# An antibody Fv against a gammaproteobacterial aspartyl protease

The surface covered by this antibody fragment lay on an aspartyl protease from Gammaproteobacteria. It comprised a strand rich in isoleucine and valine, a neighboring strand bearing acidic residues, and a short acidic helix.

Target sequence: MIKGYFNLRGELFFDIELKATDSSIVIVNALLDTGFTDWLAMNIQDIDSLGWSCIKTQEKQTAGGIIEFNHYAGTVFFDNQEMTIPVIGGGEFTHVLMGLQWLNNRRLVVDRKMDLLTLT

Starting Fv: VH: QVQLVQSGAEVKKPGASVKVSCKASGYTFTNYAIHWVRQAPGQGLEWVGWIDPRDGDTFYAQKFRGRVTMTRDTSISTAYMELSRLRSDDTAVYYCARAPILGRSGQPDYWGRGTLVTVSS VL: QAVLTQPPSVSGAPGQRVTISCTGSSSNNGGGVLFHWYQQLPGTAPKLLIYGKNYRPSGVPDRFSGSKSGTSASLAITGLQAEDEADYYCQSSDSRLEDVVFGGGTQLTVL

Folding the sequences together gives this model.
């Protein structure tokens, strides 16, 4: 059972561990965004600090214009498992975002009454 | 090889200000926060604050707000801590240390050797 | 506000196991607090010993280990050696406050 927490605004956070290319571990507070359909999104500067390699670049149309997204192969630890996942990098991200892929084969419980946030 | 080289010891009178420097080498300066931690003689470690060298954003321990200013010059990979209105109980060794910017971990991994600041009349 | 409590001193004989406790203030379900450990040899700067749940920087031997339970953390040293005589500090961060807090330190004496 993985426990998350709510911030003061009620947003959903889980801790994940990012493995940099020098094998050091960076522990981050990741915001779970159920409107994000992929694995992980981060600021490009943060990805650069981890040393992760860009594997492709993609453009997407938004209300604010065309935004360029880079895709990276990232190594993470979650629920005592090391995984290599796709990571989307962009200049606009102010949080590390966790998307819907993290919910595959898992139960998310969000209980504001009991102050409980879990993945099982 | 990661190094943090600090400026030399300083002797100040009460009411003065001191500015300590911390020059980084052996890594990408903008990838790590710089923390400042002090240690009074015979005492434990006391966190002063951190600076994000990317944009100069800072966060100070409540005890030092209003008296401390942290800055950096990315062109020379150097961070600074200035402490004003010095008192005798500000006498301490002041360390700089780097920590990952990303996340909440804040684990200073490489430390400077410290700068002794002595405040006496 | 946030306080980390460590015993002021601990001691052990060579080859023995010692533990150093670090007790902090409570936080939301314990998920928002991380603990790190530092060794400070006499006359030197602190050195990062353990970070996160039990990660060791390169060069730190595996006889040093850390654990966490809620808002408390523990450093364990097995196979105690004379050169382990030092001051040990725990350090925490609270993701909600961005504060960094050091414990008062523990002086380890090797008998």
């Amino acid at each position: 059972m993985i426990k998350g927490y709510f911030n003061l605004r009620g947003e959903l956070f889980f801790d994940i561990e990012l493995k940099a290319t020098d094998s050091s571990i960076v522990i981050v507070n990741a915001l779970l965004d159920t409107g994000f359909t992929d694995w992980l999104a981060m600021n490009i500067q943060d990805i650069d600090s981890l040393g992760w390699s860009c594997i492709k670049t993609q453009e997407k149309q938004t209300a604010g214009g065309i935004i360029e997204f880079n895709h990276y192969a990232g190594t993470v630890f979650f629920d005592n498992q090391e995984m290599t996942i796709p990571v989307i990098g962009g200049g606009e991200f102010t949080h590390v975002l966790m998307g819907l892929q993290w919910l595959n084969n898992r139960r998310l419980v969000v209980d504001r009454k009991m102050d409980l946030l879990t993945l099982t | 090889q990661v190094q943090l080289v600090q400026s030399g010891a300083e002797v100040k009178k009460p009411g003065a200000s001191v500015k300590v420097s911390c020059k980084a080498s052996g890594y990408t300066f903008t990838n790590y926060a710089i923390h400042w931690v002090r240690q009074a003689p015979g005492q434990g470690l006391e966190w002063v604050g951190w600076i994000d060298p990317r944009d100069g954003d800072t966060f100070y321990a409540q005890k030092f707000r209003g008296r401390v200013t942290m800055t950096r010059d990315t062109s020379i990979s150097t961070a600074y801590m200035e402490l004003s209105r010095l008192r005798s109980d500000d006498t301490a060794v002041y360390y700089c240390a780097r920590a990952p910017i990303l996340g909440r971990s804040g684990q200073p991994d490489y430390w400077g050797r410290g700068t002794l600041v002595t405040v006496s009349s | 506000q946030a306080v980390l409590t460590q015993p002021p001193s601990v001691s052990g004989a060579p080859g023995q196991r010692v533990t150093i406790s670090c007790t902090g203030s409570s936080s939301n379900n314990g998920g928002g607090v991380l603990f790190h450990w530092y060794q400070q040899l006499p006359g030197t700067a602190p050195k990062l010993l353990i970070y996160g749940k039990n990660y060791r920087p390169s060069g730190v031997p595996d006889r040093f280990s850390g654990s966490k339970s809620g808002t408390s953390a523990s450093l364990a040293i097995t196979g105690l050696q004379a050169e382990d005589e030092a001051d040990y500090y725990c350090q925490s961060s609270d993701s909600r406050l961005e504060d960094v807090v050091f414990g008062g330190g523990t002086q380890l004496t090797v008998l």

Residues are numbered sequentially along each chain. All structures and binding effects were predictions drawn from modelled interfaces, and none was measured.

Initially, the heavy chain met target V26, V28, M42 and the helix, while the light chain met target E17, I25, I27, N29 and N80. Each variant was made from, and compared with, the best design so far, called the incumbent.

## 1. Heavy-chain R54→G and R104→M, light-chain G31→L

This variant was predicted to bind far more weakly and was discarded. Heavy-chain R54 had formed a salt bridge with target D46, whereas the other two residues had only grazed the target. Losing the bridge was a plausible cause, but no reliable binding geometry emerged to check it against.

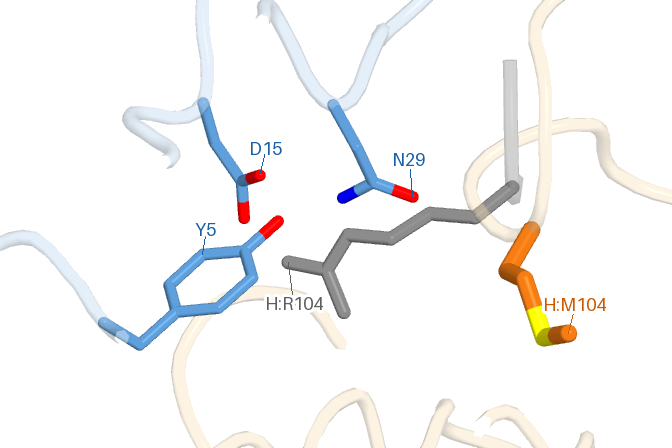
Heavy-chain R104→M is shown with the old side chain gray, the new one orange, and target Y5, D15 and N29 blue. Only one of the repeated predictions is pictured each time, with dashes for its possible hydrogen bonds; the description keeps to bonds found in a majority of the models.

## 2. Heavy-chain N31→D, light-chain Y55→F

The pair was computed to be unfavorable, and the incumbent stayed. Heavy-chain N31 had rested against target S49, and light-chain Y55 had hydrogen-bonded to target E17. The variant could not be placed with confidence. Either the missing hydroxyl or a new negative charge beside the acidic helix may have been responsible.

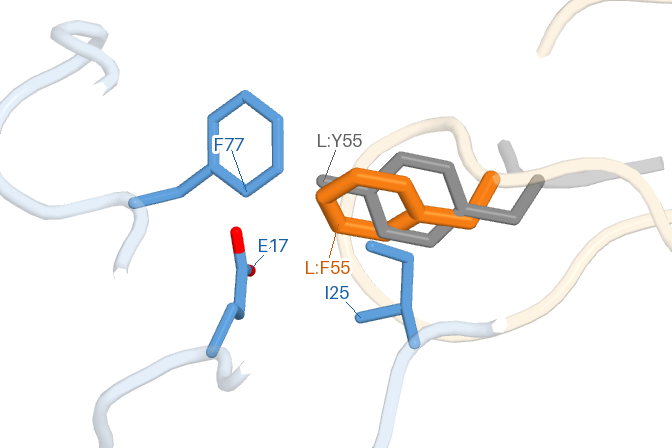
Light-chain Y55→F appears with target E17, I25 and F77.

## 3. Heavy-chain P100→L

This mutation was predicted to stabilize the complex and was kept. Leucine, like proline, lay against target V26. Light-chain Y55 gained contact with target I27, while light-chain Y51 lost its packing against target I25 and light-chain K53 its hydrogen bond to target N80. Leucine may have covered the valine better or freed the CDR-H3 backbone from proline's constraint.

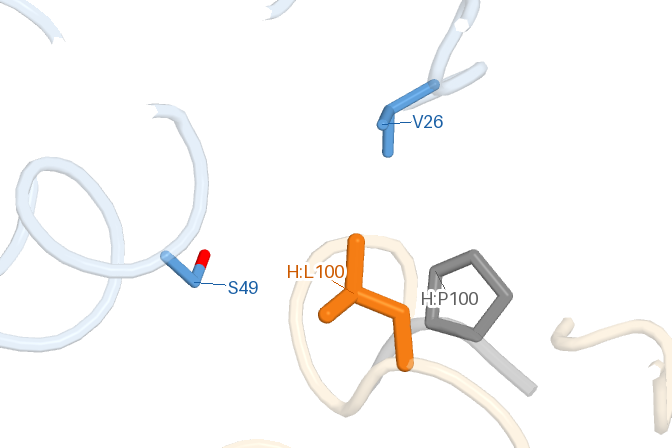
Heavy-chain P100→L appears with target V26 and S49.

## 4. Light-chain Y55→K

The predicted effect was strongly negative, so tyrosine remained. It had hydrogen-bonded to target E17 and lain across E17, I25 and I27. Lysine could in principle pair with the glutamate, yet no dependable model of the complex resulted. A complementary charge apparently could not replace the broad aromatic ring.

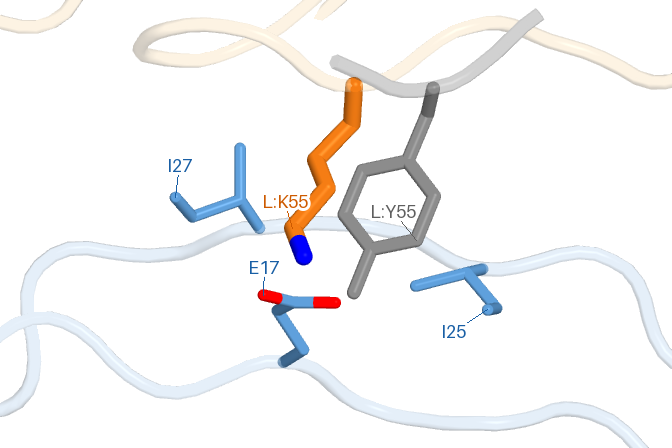
Light-chain Y55→K is drawn beside target E17, I25 and I27.

## 5. Heavy-chain R54→Q, light-chain Y55→S

These mutations were expected to hurt severely and were dropped. Glutamine lacked the charge for the salt bridge to target D46, and serine lacked the ring that had covered target I25 and I27. The new contacts were uncertain, and the two losses could not be separated.

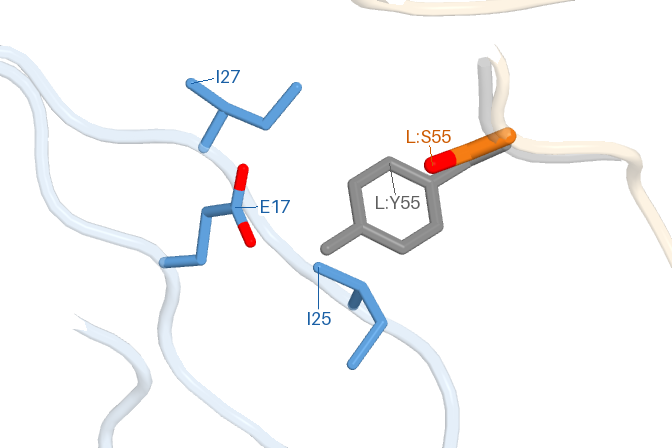
Light-chain Y55→S is superimposed on the earlier complex, with target E17, I25 and I27.

## 6. Heavy-chain G103→D, light-chain D99→E

Predicted to bind more tightly, this variant became the incumbent. Heavy-chain G103 had only brushed target I27 and V28, whereas aspartate settled against V26. Light-chain position 99 made no lasting contact in either form. Light-chain Y55 lost contact with target I27, and light-chain S95 lost a hydrogen bond to target Y5. The added packing may have outweighed these losses, although neither mutation was tested alone.

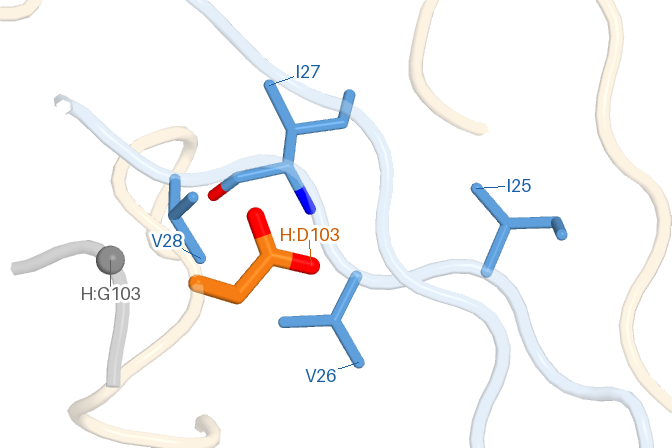
Heavy-chain G103→D appears with target I25, V26, I27 and V28.

## 7. Heavy-chain L100→P, light-chain R96→K

The combination was predicted to destabilize the complex greatly and was rejected. Heavy-chain L100 had touched target V26, while light-chain R96 had no persistent partner. No trustworthy geometry was obtained, but variant 3 made the return to proline the likelier cause.

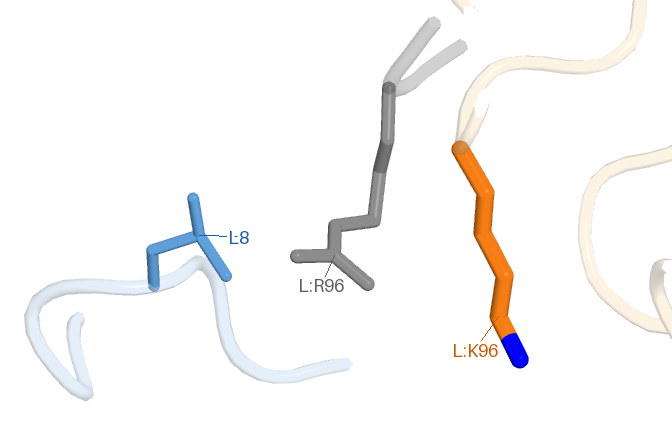
Light-chain R96→K is overlaid on the earlier complex, near target L8.

## 8. Heavy-chain N31→R, light-chain R96→K

Weaker binding was predicted, and the incumbent stood. Heavy-chain N31 had hydrogen-bonded to target D48 and touched S49; arginine exchanged these contacts for a salt bridge to target D46. Light-chain position 96 remained disengaged. The new bridge may have added little because heavy-chain R54 already paired with that aspartate.

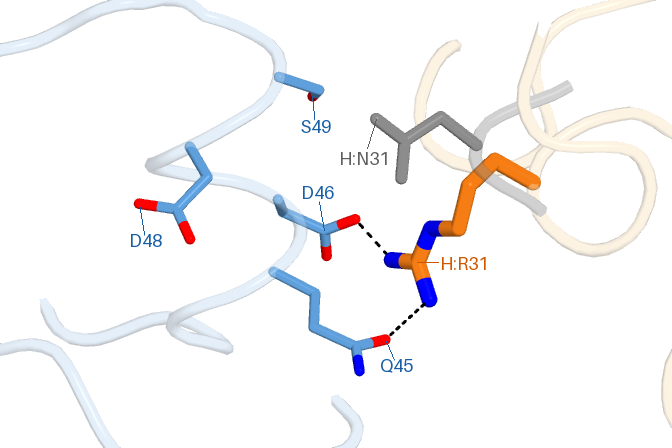
Heavy-chain N31→R is shown with target Q45, D46, D48 and S49.

## 9. Heavy-chain R104→S and P108→L

Together these were computed to be favorable, and both were carried forward. Serine gave up arginine's salt bridge to target D15 but kept the backbone-to-backbone hydrogen bond with target I27, adding hydrogen bonds to that residue's backbone and to target N29. Heavy-chain position 108 made no stable contact before or after.

Elsewhere, heavy-chain S105 met target I27, heavy-chain Q107 bonded to the backbone of target I25, and light-chain K53 packed against target E17. CDR-H3 seemed to fit the strand more closely, a change to which either mutation could have contributed.

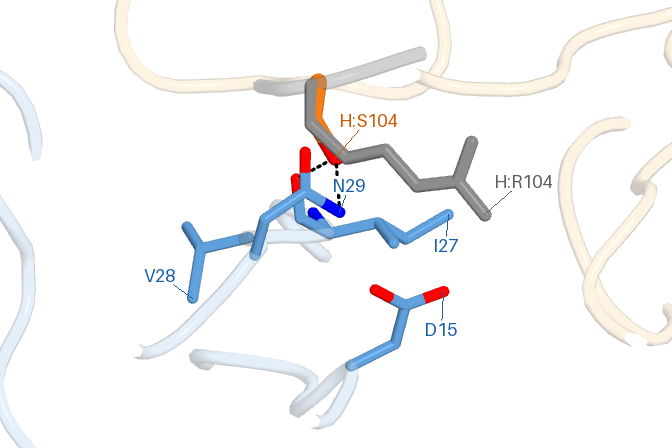
Heavy-chain R104→S appears with target D15, I27, V28 and N29.

## 10. Light-chain N29→T

Predicted binding was essentially unchanged, and the mutation was not adopted. Neither residue at this CDR-L1 position engaged the target steadily. Heavy-chain Q107 lost its hydrogen bond to target I25, suggesting that this bond mattered little.

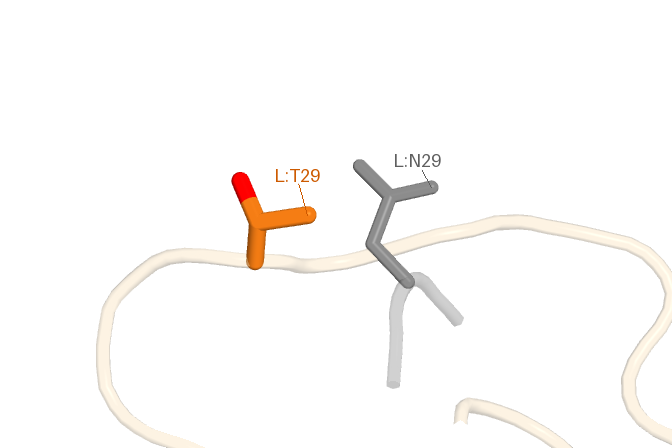
Light-chain N29→T is shown with the old binder overlaid on the new geometry and no target residue nearby.

## 11. Heavy-chain D55→N, light-chain G30→D

The predicted effect was negative, and both were set aside. Neither original residue had held the target. Light-chain D30 gained a salt bridge to target K3, and further contacts formed with target Y5, I27 and N29, while heavy-chain N55 stayed uninvolved. These gains did not explain the result.

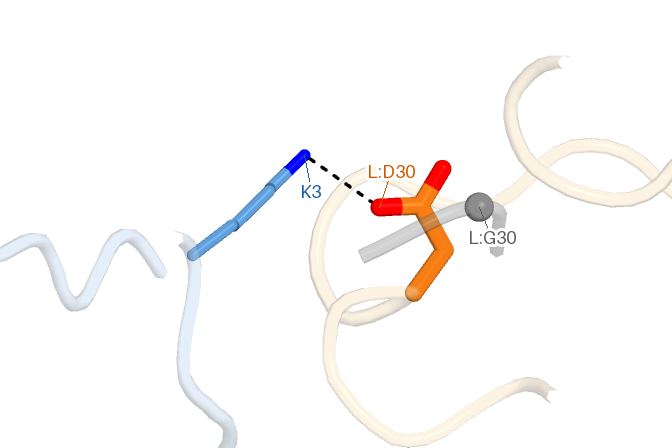
Light-chain G30→D appears with target K3, the old binder superimposed on the new geometry.

## 12. Heavy-chain G106→N, light-chain V33→S and S93→I

The set was computed to be roughly neutral, leaving the incumbent in place. None of these positions contacted the target consistently before or after. Light-chain K53 ceased packing against target E17, with no evident net cost.

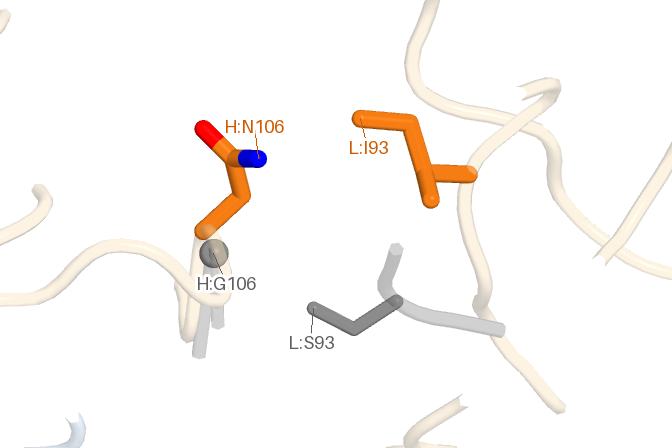
Heavy-chain G106→N and light-chain S93→I are shown with no target residue close enough to draw.

## 13. Heavy-chain S104→G, light-chain Y51→I

This variant was predicted to bind much more weakly and was discarded. Heavy-chain S104 had hydrogen-bonded to target I27 and N29. Light-chain Y51, a framework residue, had leaned on target I25 and bonded to its backbone. The new arrangement was unresolved, but each mutation removed a hydroxyl, plausibly loosening the hold on the strand.

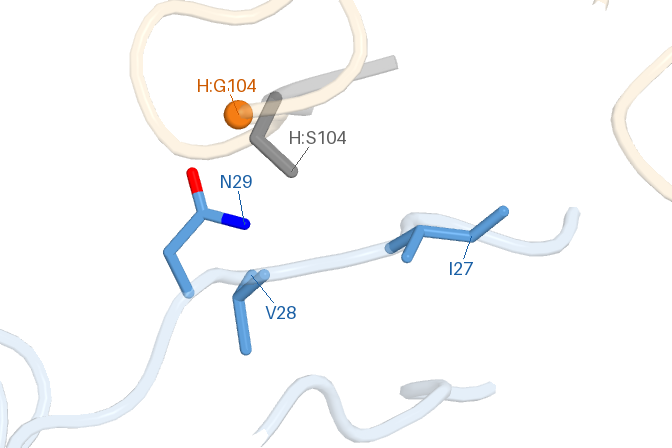
Heavy-chain S104→G is drawn with target I27, V28 and N29.

## 14. Heavy-chain S104→D, light-chain K53→T and S95→T

These mutations were computed to be highly unfavorable, and none was kept. Heavy-chain D104 preserved the backbone pairing with target I27 but lost serine's additional bond there, and now bonded to the backbone of target N29. Light-chain T53 lost lysine's salt bridge to target E17. Light-chain T95 merely touched target N29, where serine had hydrogen-bonded to target Y5 and N29. The penalty may have been shared among these polar losses.

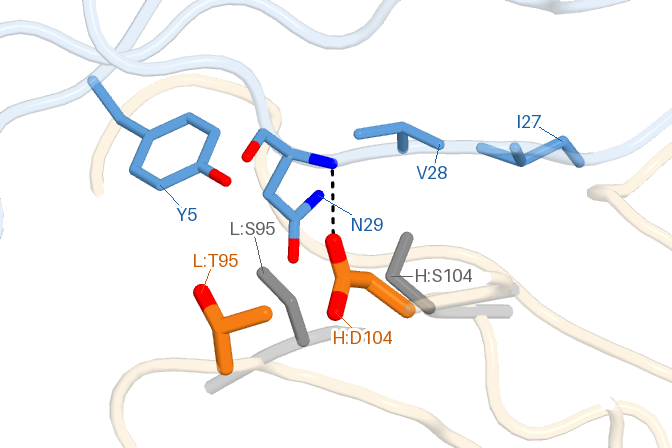
Heavy-chain S104→D and light-chain S95→T appear with target Y5, I27, V28 and N29.

## 15. Heavy-chain D52→N and G106→N, light-chain E98→G

The set was expected to help, and the variant became the incumbent. None of these positions had a steady target partner in either form, although heavy-chain D103 gained packing against target I27. Removing negative charge may have eased repulsion from the acidic target, but direct contacts explained little.

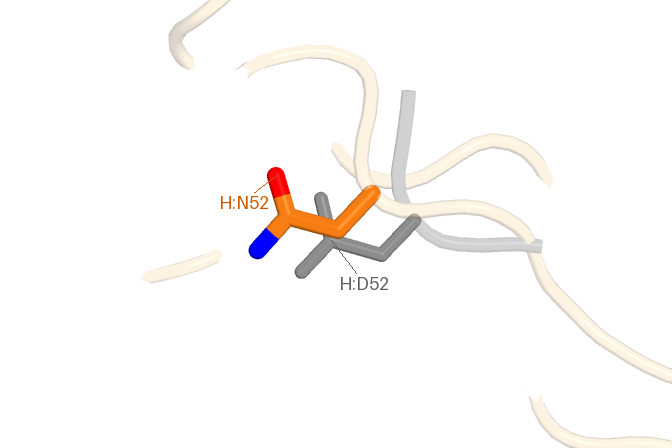
Heavy-chain D52→N is shown with no target residue in drawing range.

## 16. Heavy-chain D103→L, light-chain Y51→K and Y55→N

A large destabilization was predicted, so the incumbent was retained. The Fv sat differently on the target. Heavy-chain D103 had contacted target V26 and I27 and bonded to the I27 backbone, whereas leucine lay against target N43 and D46. The light-chain replacements kept hydrogen bonds to target I25 and E17, respectively, but neither packed against I25. Those bonds apparently could not preserve the original fit.

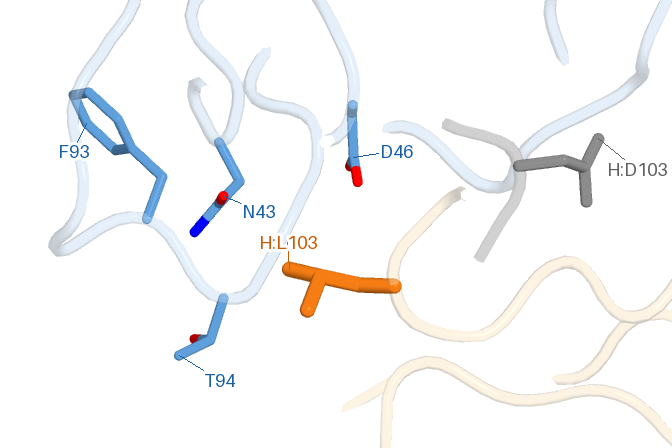
Heavy-chain D103→L appears with target N43, D46, F93 and T94, the old binder overlaid on the new geometry.

## 17. Heavy-chain L102→M and S105→V

Much weaker binding was predicted, and the pair was rejected. Heavy-chain L102 had nestled among target V26, V28, M42, D46 and L50, and methionine kept all but M42. Valine, like serine, touched target I27, but heavy-chain D103 lost its packing there. Branched leucine may have fitted the pocket better, or valine may have disturbed the loop; the modest contact changes did not fully explain so large an effect.

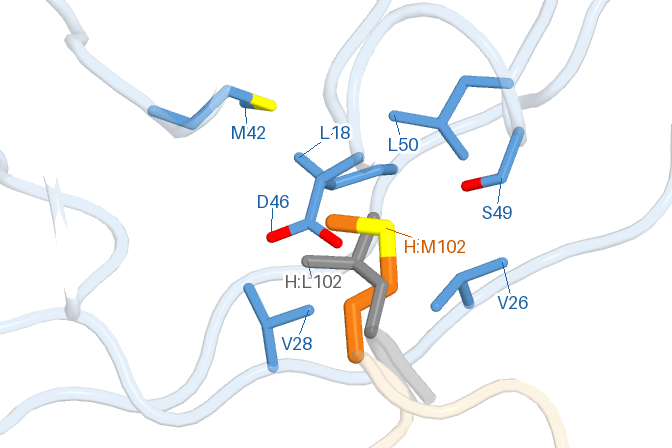
Heavy-chain L102→M is shown among target L18, V26, V28, M42, D46, S49 and L50.

## What the predictions favored

Variant 15 was the best overall, with a confidently modelled interface and far tighter predicted binding than the start. It carried heavy-chain D52→N, P100→L, G103→D, R104→S, G106→N and P108→L, with light-chain E98→G and D99→E.

Final Fv: VH: QVQLVQSGAEVKKPGASVKVSCKASGYTFTNYAIHWVRQAPGQGLEWVGWINPRDGDTFYAQKFRGRVTMTRDTSISTAYMELSRLRSDDTAVYYCARALILDSSNQLDYWGRGTLVTVSS VL: QAVLTQPPSVSGAPGQRVTISCTGSSSNNGGGVLFHWYQQLPGTAPKLLIYGKNYRPSGVPDRFSGSKSGTSASLAITGLQAEDEADYYCQSSDSRLGEVVFGGGTQLTVL

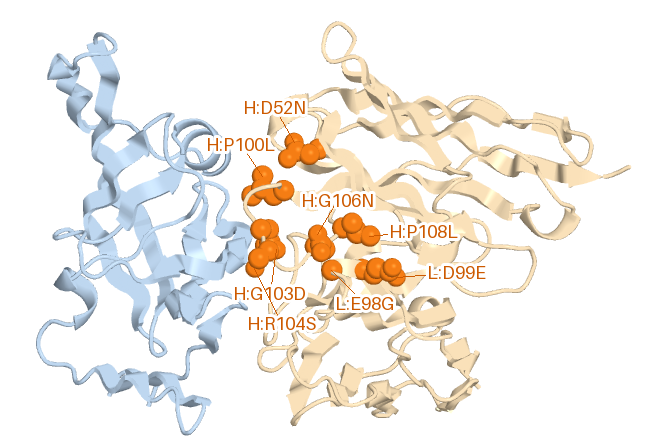
The whole final complex shows the target in pale blue, the binder in pale orange, and side chains that differ from the start as orange spheres.

The predictions favored a CDR-H3 that combined hydrophobic packing with hydrogen bonds along the target strand. In the heavy chain, this meant leucine at 100 against target V26, leucine at 102 between strand and helix, and compact polar residues, aspartate at 103 and serine at 104, bonding to the backbone of target I27. At the helix, they favored heavy-chain R54 opposite target D46 and neutral heavy-chain N31 beside target S49. In the light chain, tyrosines at 51 and 55 supplied rings to cover target I25 and hydroxyls to reach its backbone and target E17.

The clearest things to avoid, each tested alone, were proline at heavy-chain 100 and lysine at light-chain 55. Combined mutations argued more tentatively against removing the other anchors, and for trimming acidic residues outside the contact surface. A new salt bridge was no guarantee of tighter predicted binding, and the favored designs kept their close fit along target I25 to N29.